# Mutations in a minibinder directed at a Bifidobacterium GCN5 N-acetyltransferase

Target sequence (possibly one domain of the protein): MAGIVFKGHADLPSAQVLRLYEDAGWTNYTNDPGKLMRALDGSLGVISVWDGDTLVGLARVVGDGETILYVQDILLLRDYQRRGLGLRLLTEVFDRYPSVRQKVLIADGTSELRAFYVACGLKPINELDCMAYCRFDV

Starting design, 85 residues: QEVMTKEEKEELEEIFAIIIDEIIEAIVEVDNEDYEPLYEIVKSFQKAKKAGNLAEVLKVLKEAKEFLEELKKEVKEKKEKEKEQ

Here is the predicted structure of the unmutated complex.
């Protein structure tokens, strides 16, 4: 319990949010900080991870709170990775929305992320005899 | 008492999560995409934790550690074979 705290409210300092997304290399988000902060404000929930007064991670989810939960962002500062915090964070997310049946996300197709999301209780969509359809507008 | 306290659940979940991160690292290193054992371990842990069944949580933690040790053996053997080539 090394002083790590998970919080479910959205009172996040923008400078620390930007630093977190910059550390992850998510330049599409950090190139437009206003849009990022508006996206956080418009999300169903943001669960943040703190080491004292330092924001070290967050998970951002969208949905209706009833039928679908989409995990849009899950990130930790690189110095805080490989300490079990990712699993704890996503477990906290799912525990706060236990009645929502459909939980989905899109992630890079690396073996590490596949193993991580399987450990979080998810399955790749192709194992469920269904299809996912998407479009990325430029 | 058989019911787990909030503090016990948090501590055991932290330990489990660290073990899972080590398992993930080992799975990637052996390049084995059979995730079924990992899925079953996590499913068992979540079920035992939800039930507040301390004995079953500790049993699943032991199984996770044993699986990790198996994977560590495979990592070592793979590295030894790569040195021989």
């Amino acid at each position: 319990m090394a002083g790590i705290v998970f919080k479910g409210h959205a009172d996040l300092p923008s400078a620390q949010v930007l630093r977190l997304y910059e550390d992850a290399g998510w330049t599409n988000y950090t190139n437009d900080p206003g849009k990022l902060m508006r996206a956080l404000d418009g999300s169903l929930g943001v669960i943040s991870v703190w080491d004292g007064d330092t924001l070290v991670g967050l998970a951002r989810v969208v949905g209706d709170g009833e039928t679908i939960l989409y995990v849009q962002d899950i990130l930790l500062l690189r110095d805080y990775q490989r300490r079990g915090l990712g699993l704890r964070l996503l477990t906290e997310v799912f525990d706060r929305y236990p009645s929502v049946r459909q939980k989905v996300l899109i992630a890079d197709g690396t073996s590490e992320l596949r193993a991580f999301y399987v450990a979080c209780g998810l399955k790749p969509i192709n194992e469920l005899d269904c299809m996912a359809y998407c479009r990325f507008d430029v | 008492q058989e019911v787990m306290t909030k503090e016990e659940k948090e501590e055991l979940e932290e330990i489990f999560a660290i073990i899972i991160d080590e398992i993930i690292e080992a799975i990637v290193e052996v390049d084995n995409e059979d995730y079924e054992p990992l899925y079953e371990i996590v499913k068992s842990f979540q079920k035992a934790k939800k039930a507040g069944n301390l004995a079953e949580v500790l049993k699943v933690l032991k199984e996770a550690k044993e699986f990790l040790e198996e994977l560590k053996k495979e990592v070592k053997e793979k590295k030894e074979k790569e040195k021989e080539q």

The site on this N-acetyltransferase comprises a loop carrying Arg82, Arg83 and Gly84, a helical stretch from Leu85 to Asp95, a second from Ser111 to Ala119, and the loop residues Met1, Gly121 and Lys123. The binder meets it mainly with its first two helices. Throughout, Met1 and residues numbered 82 or higher belong to the target, and all others to the binder.

All structures and outcomes here come from computational prediction, and none is measured. Each step mutates the working design, meaning the best one so far, and is compared with it.

## Step 1: Tyr35 to Asp

Tyr35, in helix 2, lies against Arg114, Ala115 and Val118. The Asp variant shows essentially unchanged predicted binding and is not kept. Asp35 forms a salt bridge with Arg114 and still touches Val118, but it loses Ala115 and sits near the negative Glu127. These gains and losses probably cancel.

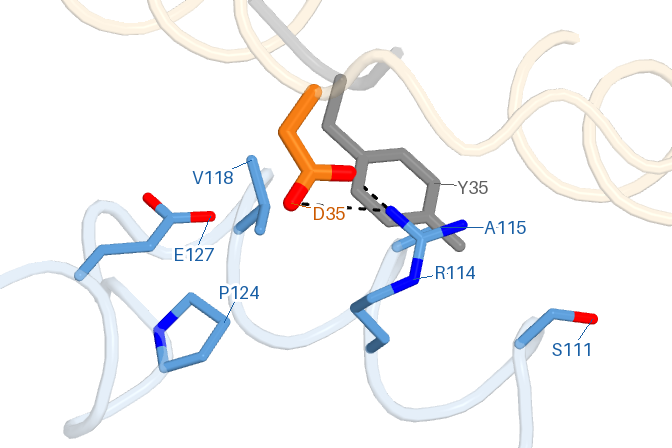
Tyr35 to Asp, with the old side chain in gray, the new one in orange and target residues, including Arg114, Val118 and Glu127, in blue. The close-ups each come from a single predicted structure, whose polar contacts are dashed; the text goes by what most predictions agree on, which may be fewer bonds.

## Step 2: Ile24 to Gln and Tyr35 to Val

Ile24, in helix 1, rests on Ala115 and Phe116, while Tyr35 covers Arg114, Ala115 and Val118. Together the mutations sharply lower predicted affinity and are discarded. The binder can no longer be placed reliably. A polar amide on a nonpolar patch and a smaller residue at 35 are both plausible causes.

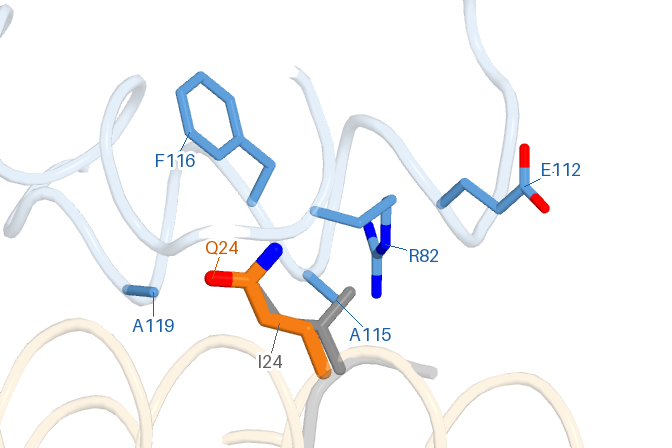
Ile24 to Gln, shown with the target's Glu112, Ala115, Phe116 and Ala119.

## Step 3: Asp21 to Asn

Asp21, in helix 1, touches Arg82 and hydrogen bonds to the backbone of Arg83 and Gly84. Versus the working design, the Asn variant is predicted to bind far worse, and Asp stays. No dependable model of the complex emerges. Asn is similar in size but uncharged, with one accepting oxygen replaced by a donor, which suggests that this loop needs a carboxylate facing its backbone NH groups.

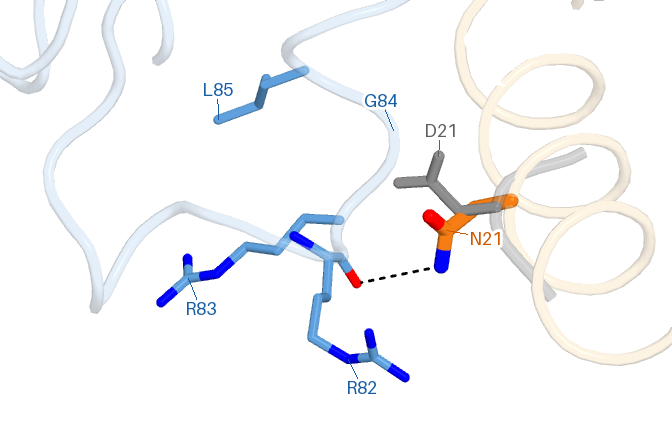
Asp21 to Asn, beside the target's Arg82, Arg83 and Gly84.

## Step 4: Ile19 to Thr

Ile19, in helix 1, has no consistent contact with the target. Predicted binding after the mutation is stronger, and Thr19 enters the working design. Thr19 also stays clear of the target, and the Glu14 salt bridge with Arg88 disappears, so the contacts do not explain the gain.

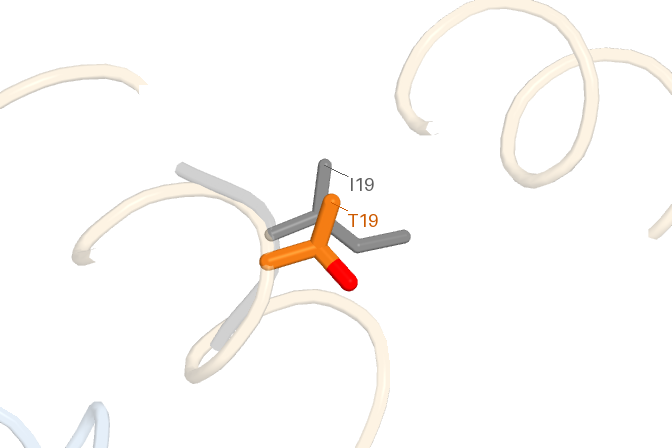
Ile19 to Thr, with no target residue near enough to be drawn.

## Step 5: Gln46 to Glu

Gln46, in helix 2, grazes Thr91. The Glu variant shows poorer predicted binding and is dropped. Glu46 makes no lasting target contact, Glu25 loses its salt bridge with Arg82, and Tyr39 trades Gly121 for Lys123. The neutral amide may suit the approach to Thr91 better than a charge does.

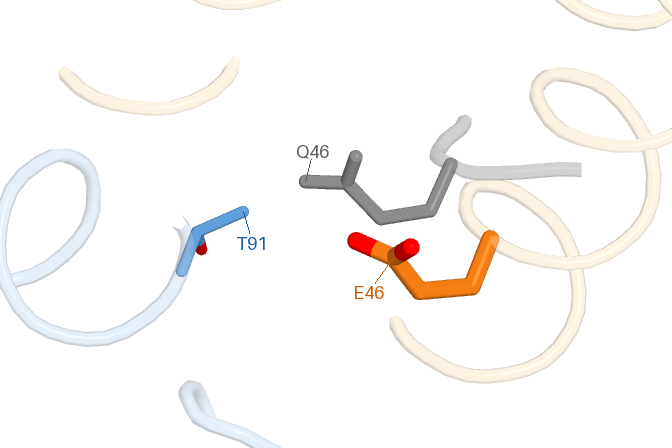
Gln46 to Glu, near the target's Thr91.

## Step 6: Asp21 to Arg

Asp21 sits by Arg82 and bonds to the backbone of Arg83 and Gly84. Arg here greatly lowers predicted affinity and is rejected. The binder's position again becomes uncertain. Like Asn, Arg lacks the carboxylate, and it brings bulk and positive charge to an already positive loop, which is likely to compound the loss.

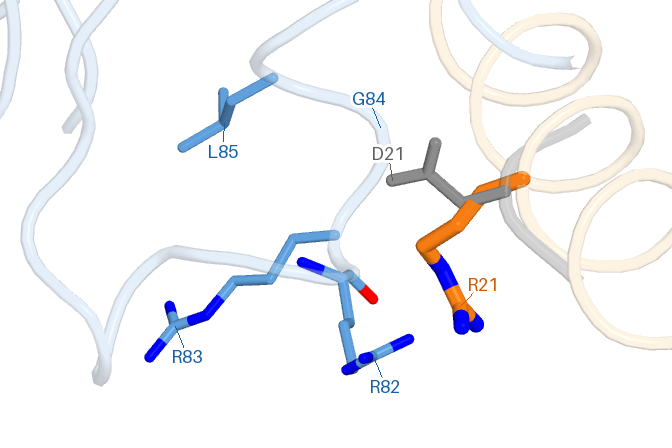
Asp21 to Arg, shown with the target's Arg82, Arg83, Gly84 and Leu85.

## Step 7: Glu25 to Trp and Tyr35 to Gln

Glu25, in helix 1, forms a salt bridge with Arg82, and Tyr35 spans Arg114, Ala115 and Val118. Against the working design, the double variant is predicted to bind much worse and is set aside. Trp25 touches Arg82 without pairing its charge, Gln35 retains only Ala115, and Val28 leaves Ser111. Weakening both regions at once may account for the drop, though neither mutation is tested alone.

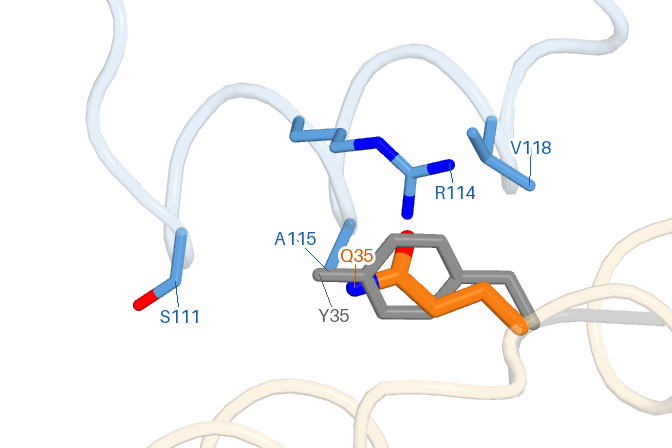
Tyr35 to Gln, beside the target's Arg114, Ala115 and Val118.

## Step 8: Ile24 to Met

Ile24 contacts the nonpolar Ala115 and Phe116. Predicted binding with Met is far weaker, so Ile remains. The modelled complex is too uncertain to yield contacts. Because Met is also hydrophobic, the patch seems to need the compact, branched shape of Ile, a reading consistent with the Gln variant of step 2.

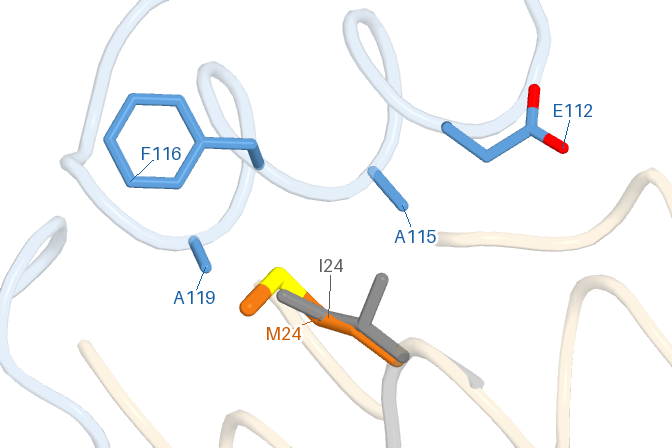
Ile24 to Met, shown with the target's Ala115, Phe116 and Ala119.

## Step 9: Ile18 to Ala and Val28 to Phe

In helix 1, Ile18 leans on Arg83, and Val28 on Ser111 and Glu112. The double variant shows much poorer predicted binding and is not retained. It has no trustworthy placement on the target. Ala may leave Arg83 uncovered, or Phe may crowd the target helix, and the two effects cannot be separated.

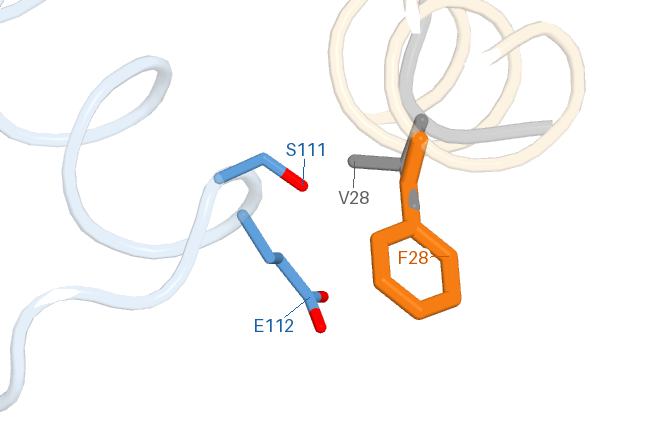
Val28 to Phe, next to the target's Ser111 and Glu112.

## Step 10: Lys9 to Arg and Leu54 to Lys

Neither Lys9, in helix 1, nor Leu54, in helix 3, regularly meets the target. The mutations leave predicted affinity about where it was and are not carried forward. The new side chains also lie outside the interface, which probably explains their small effect.

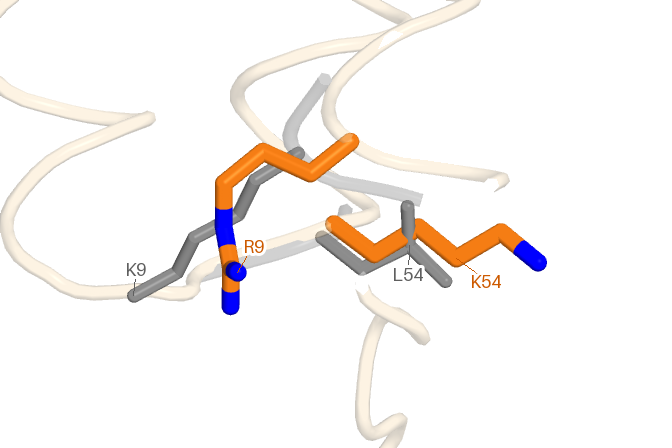
Lys9 to Arg and Leu54 to Lys, with no target residue within drawing range.

## Step 11: Glu25 to Arg

Glu25 pairs with the positive charge of Arg82. Compared with the working design, the Arg variant is expected to bind worse, and Glu stays. Arg25 still touches Arg82, but two positive groups now sit together, so repulsion is the likely cost.

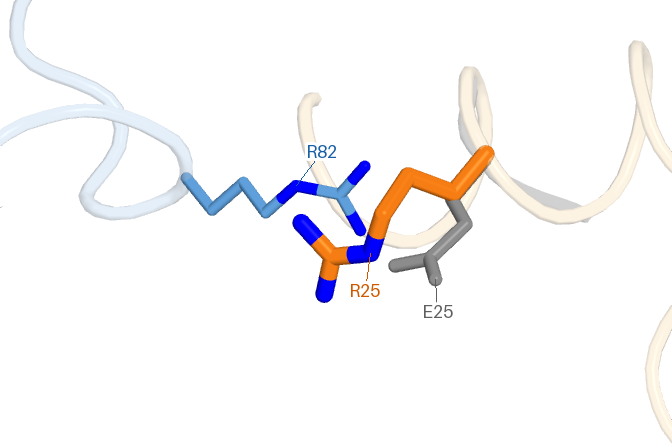
Glu25 to Arg, beside the target's Arg82.

## Step 12: Glu25 to Tyr and Tyr39 to Glu

Glu25 makes its salt bridge with Arg82, while Tyr39, in helix 2, rests against Gly121. Predicted binding after both mutations is about the same, and the working design stands. Tyr25 lies along Arg82, and Glu39 touches Val118 and forms a salt bridge with Lys123. The new charge pair may compensate for the lost one.

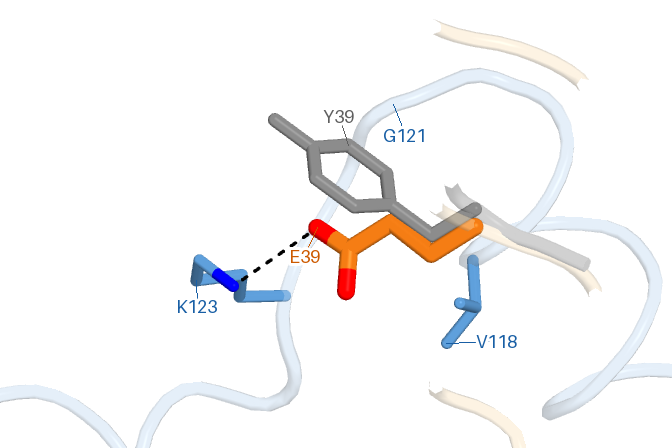
Tyr39 to Glu, shown with the target's Val118, Gly121 and Lys123.

## Step 13: Ile18 to Leu

Ile18 sits against Arg83. The Leu variant shows poorer predicted binding and is discarded. Leu18 keeps that contact, and Glu14 even regains its salt bridge with Arg88, so the contacts offer no explanation. A subtle difference in fit between the two isomers is possible.

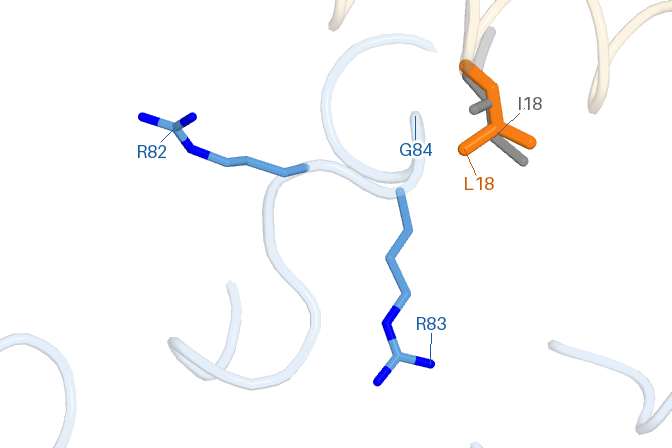
Ile18 to Leu, beside the target's Arg82, Arg83 and Gly84.

## Step 14: Ile18 to Phe

The same Ile18, adjoining Arg83, is replaced by an aromatic residue. This lowers predicted affinity, and Ile stays. Phe18 also touches Arg83, and the salt bridge between Glu14 and Arg88 returns. The cause is again unclear, and size alone would not account for both Leu and Phe.

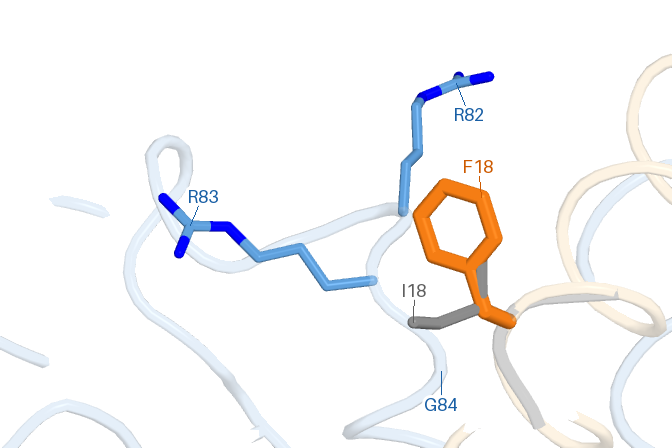
Ile18 to Phe, near Arg83 and its neighbors in the target loop.

## Step 15: Leu38 to Trp

Leu38, in helix 2, covers Ala115 and Ala119. Versus the working design, the Trp variant is predicted to bind far worse and is rejected. Trp38 reaches the same alanines and gains no new partner. Their short side chains let the helices approach closely, and the large indole probably disturbs that fit.

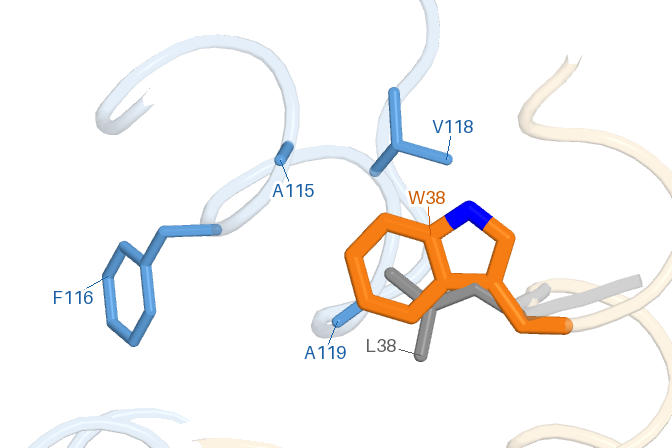
Leu38 to Trp, shown with the target's Ala115, Phe116, Val118 and Ala119.

## Step 16: Tyr39 to Ser

Tyr39 lies against Gly121, just past the end of a target helix. Predicted binding with Ser is stronger, and Ser39 joins Thr19 in the working design. Ser39 touches Val118 and hydrogen bonds to its backbone, while Lys50 gains a salt bridge with Asp95. A small hydroxyl suits the exposed carbonyls at a helix end, and removing the ring may let helix 2 settle more favorably.

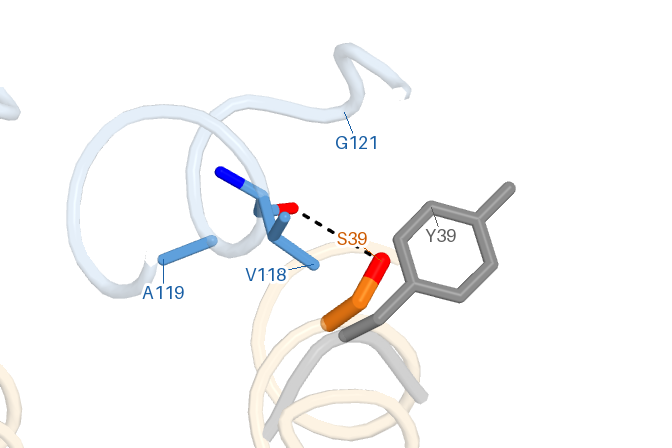
Tyr39 to Ser, beside the target's Val118, Ala119 and Gly121.

## Step 17: Gln46 to Val

Gln46 makes only light contact with Thr91. The Val variant shows poorer predicted binding and is dropped. Val46 does not engage the target, and the salt bridge between Lys50 and Asp95 is lost. Taken with the Glu result, this suggests that both the reach and the neutral amide of Gln matter.

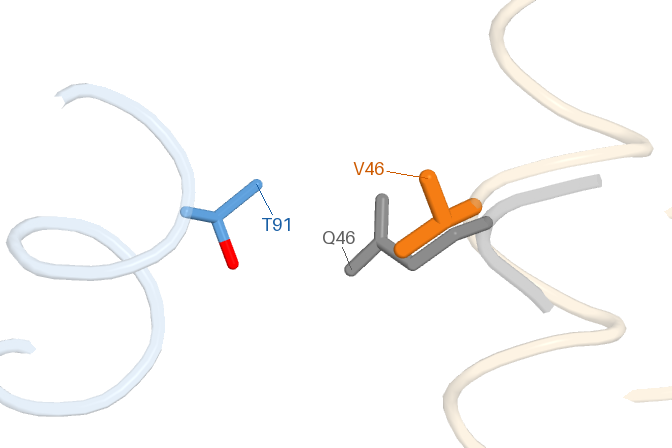
Gln46 to Val, near the target's Thr91.

## Step 18: Ile18 to Met

Ile18 borders Arg83. Met leaves predicted affinity roughly unchanged and is not adopted. Met18 keeps the contact and Glu14 pairs with Arg88 again, but Phe16 and Ala17 lose Leu87, and Lys50 loses Asp95. The flexible Met may adapt to this spot better than Leu or Phe, although the contacts do not show why.

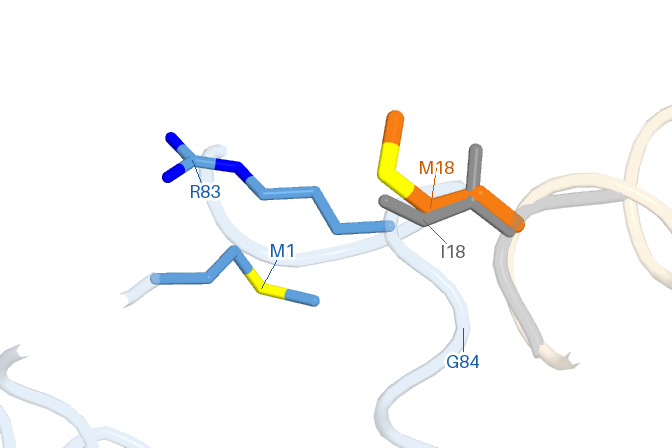
Ile18 to Met, shown with the target's Met1, Arg83 and Gly84.

## Step 19: Glu13 to Leu and Val42 to Gly

Glu13, in helix 1, brushes Arg88 and Thr91, and Val42, in helix 2, rests on Ala119. Against the working design, the double variant is predicted to bind better, and both mutations are kept. Leu13 fits against Arg88 and Thr91, while Gly42 hardly reaches Ala119, which Ile20 now contacts. Glu14 touches Arg88 and regains their salt bridge. Ile18 leaves Arg83, Val28 leaves Ser111, and Ser39 loses its hydrogen bond.

Leu may suit the nonpolar parts of Arg88 and Thr91, and Gly may make room for a closer approach, but neither can be credited alone.

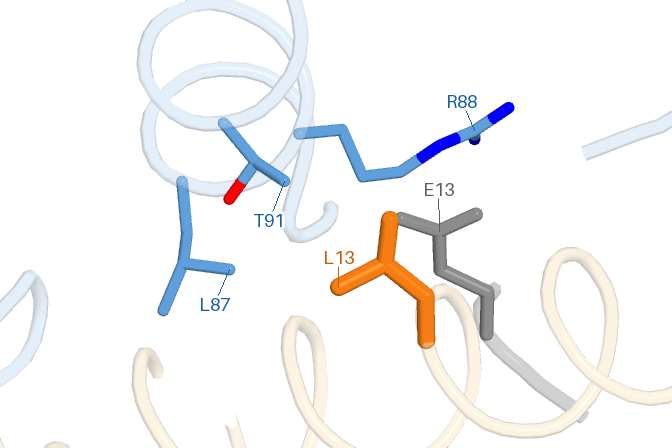
Glu13 to Leu, beside the target's Leu87, Arg88 and Thr91.

## The final design

The best design overall carries Glu13 to Leu, Ile19 to Thr, Tyr39 to Ser and Val42 to Gly. It is predicted to bind far better than the starting design, and its interface is modelled with confidence.

Final sequence: QEVMTKEEKEELLEIFAITIDEIIEAIVEVDNEDYEPLSEIGKSFQKAKKAGNLAEVLKVLKEAKEFLEELKKEVKEKKEKEKEQ

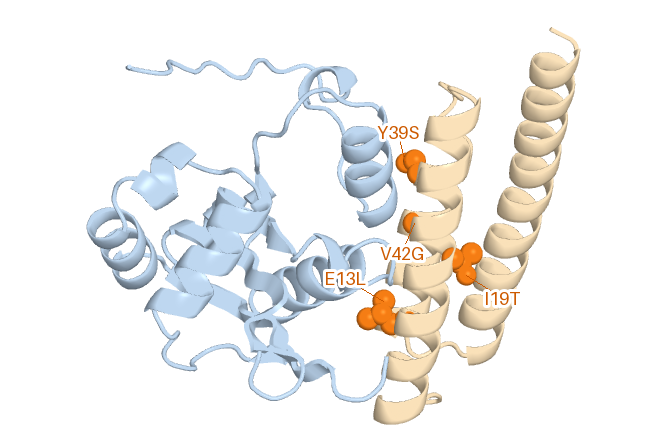
The whole final complex, with the target in pale blue, the binder in pale orange and the side chains that differ from the start as orange spheres.

## What the predictions favor at this site

The predictions favor Asp21 against the backbone of Arg83 and Gly84, together with a closely fitted nonpolar center. Ile24 meets Glu112, Ala115 and Phe116, and Leu38 covers Ala115 and Ala119. Phe16, Ala17 and Ile20 gather around Leu87, although these positions are untested.

Around this center, the preferred design places Leu13 against Arg88 and Thr91, Val28 against Glu112, and Tyr35 across Arg114, Ala115 and Val118, where Asp does about as well. Glu14, Glu25 and Lys49 form salt bridges with Arg88, Arg82 and Asp95, respectively, and the amide of Gln46 hydrogen bonds to Thr91. Small residues are favored at 39 and, in combination with Leu13, at 42. Thr19 helps for reasons the contacts do not reveal.

The predictions argue against removing the carboxylate at 21, putting a flexible chain at 24, adding bulk at 38 or facing Arg82 with a positive charge. They also disfavor Leu or Phe at 18 and Glu or Val at 46. Even conservative mutations, such as Asp21 to Asn and Ile24 to Met, can carry a large predicted cost here.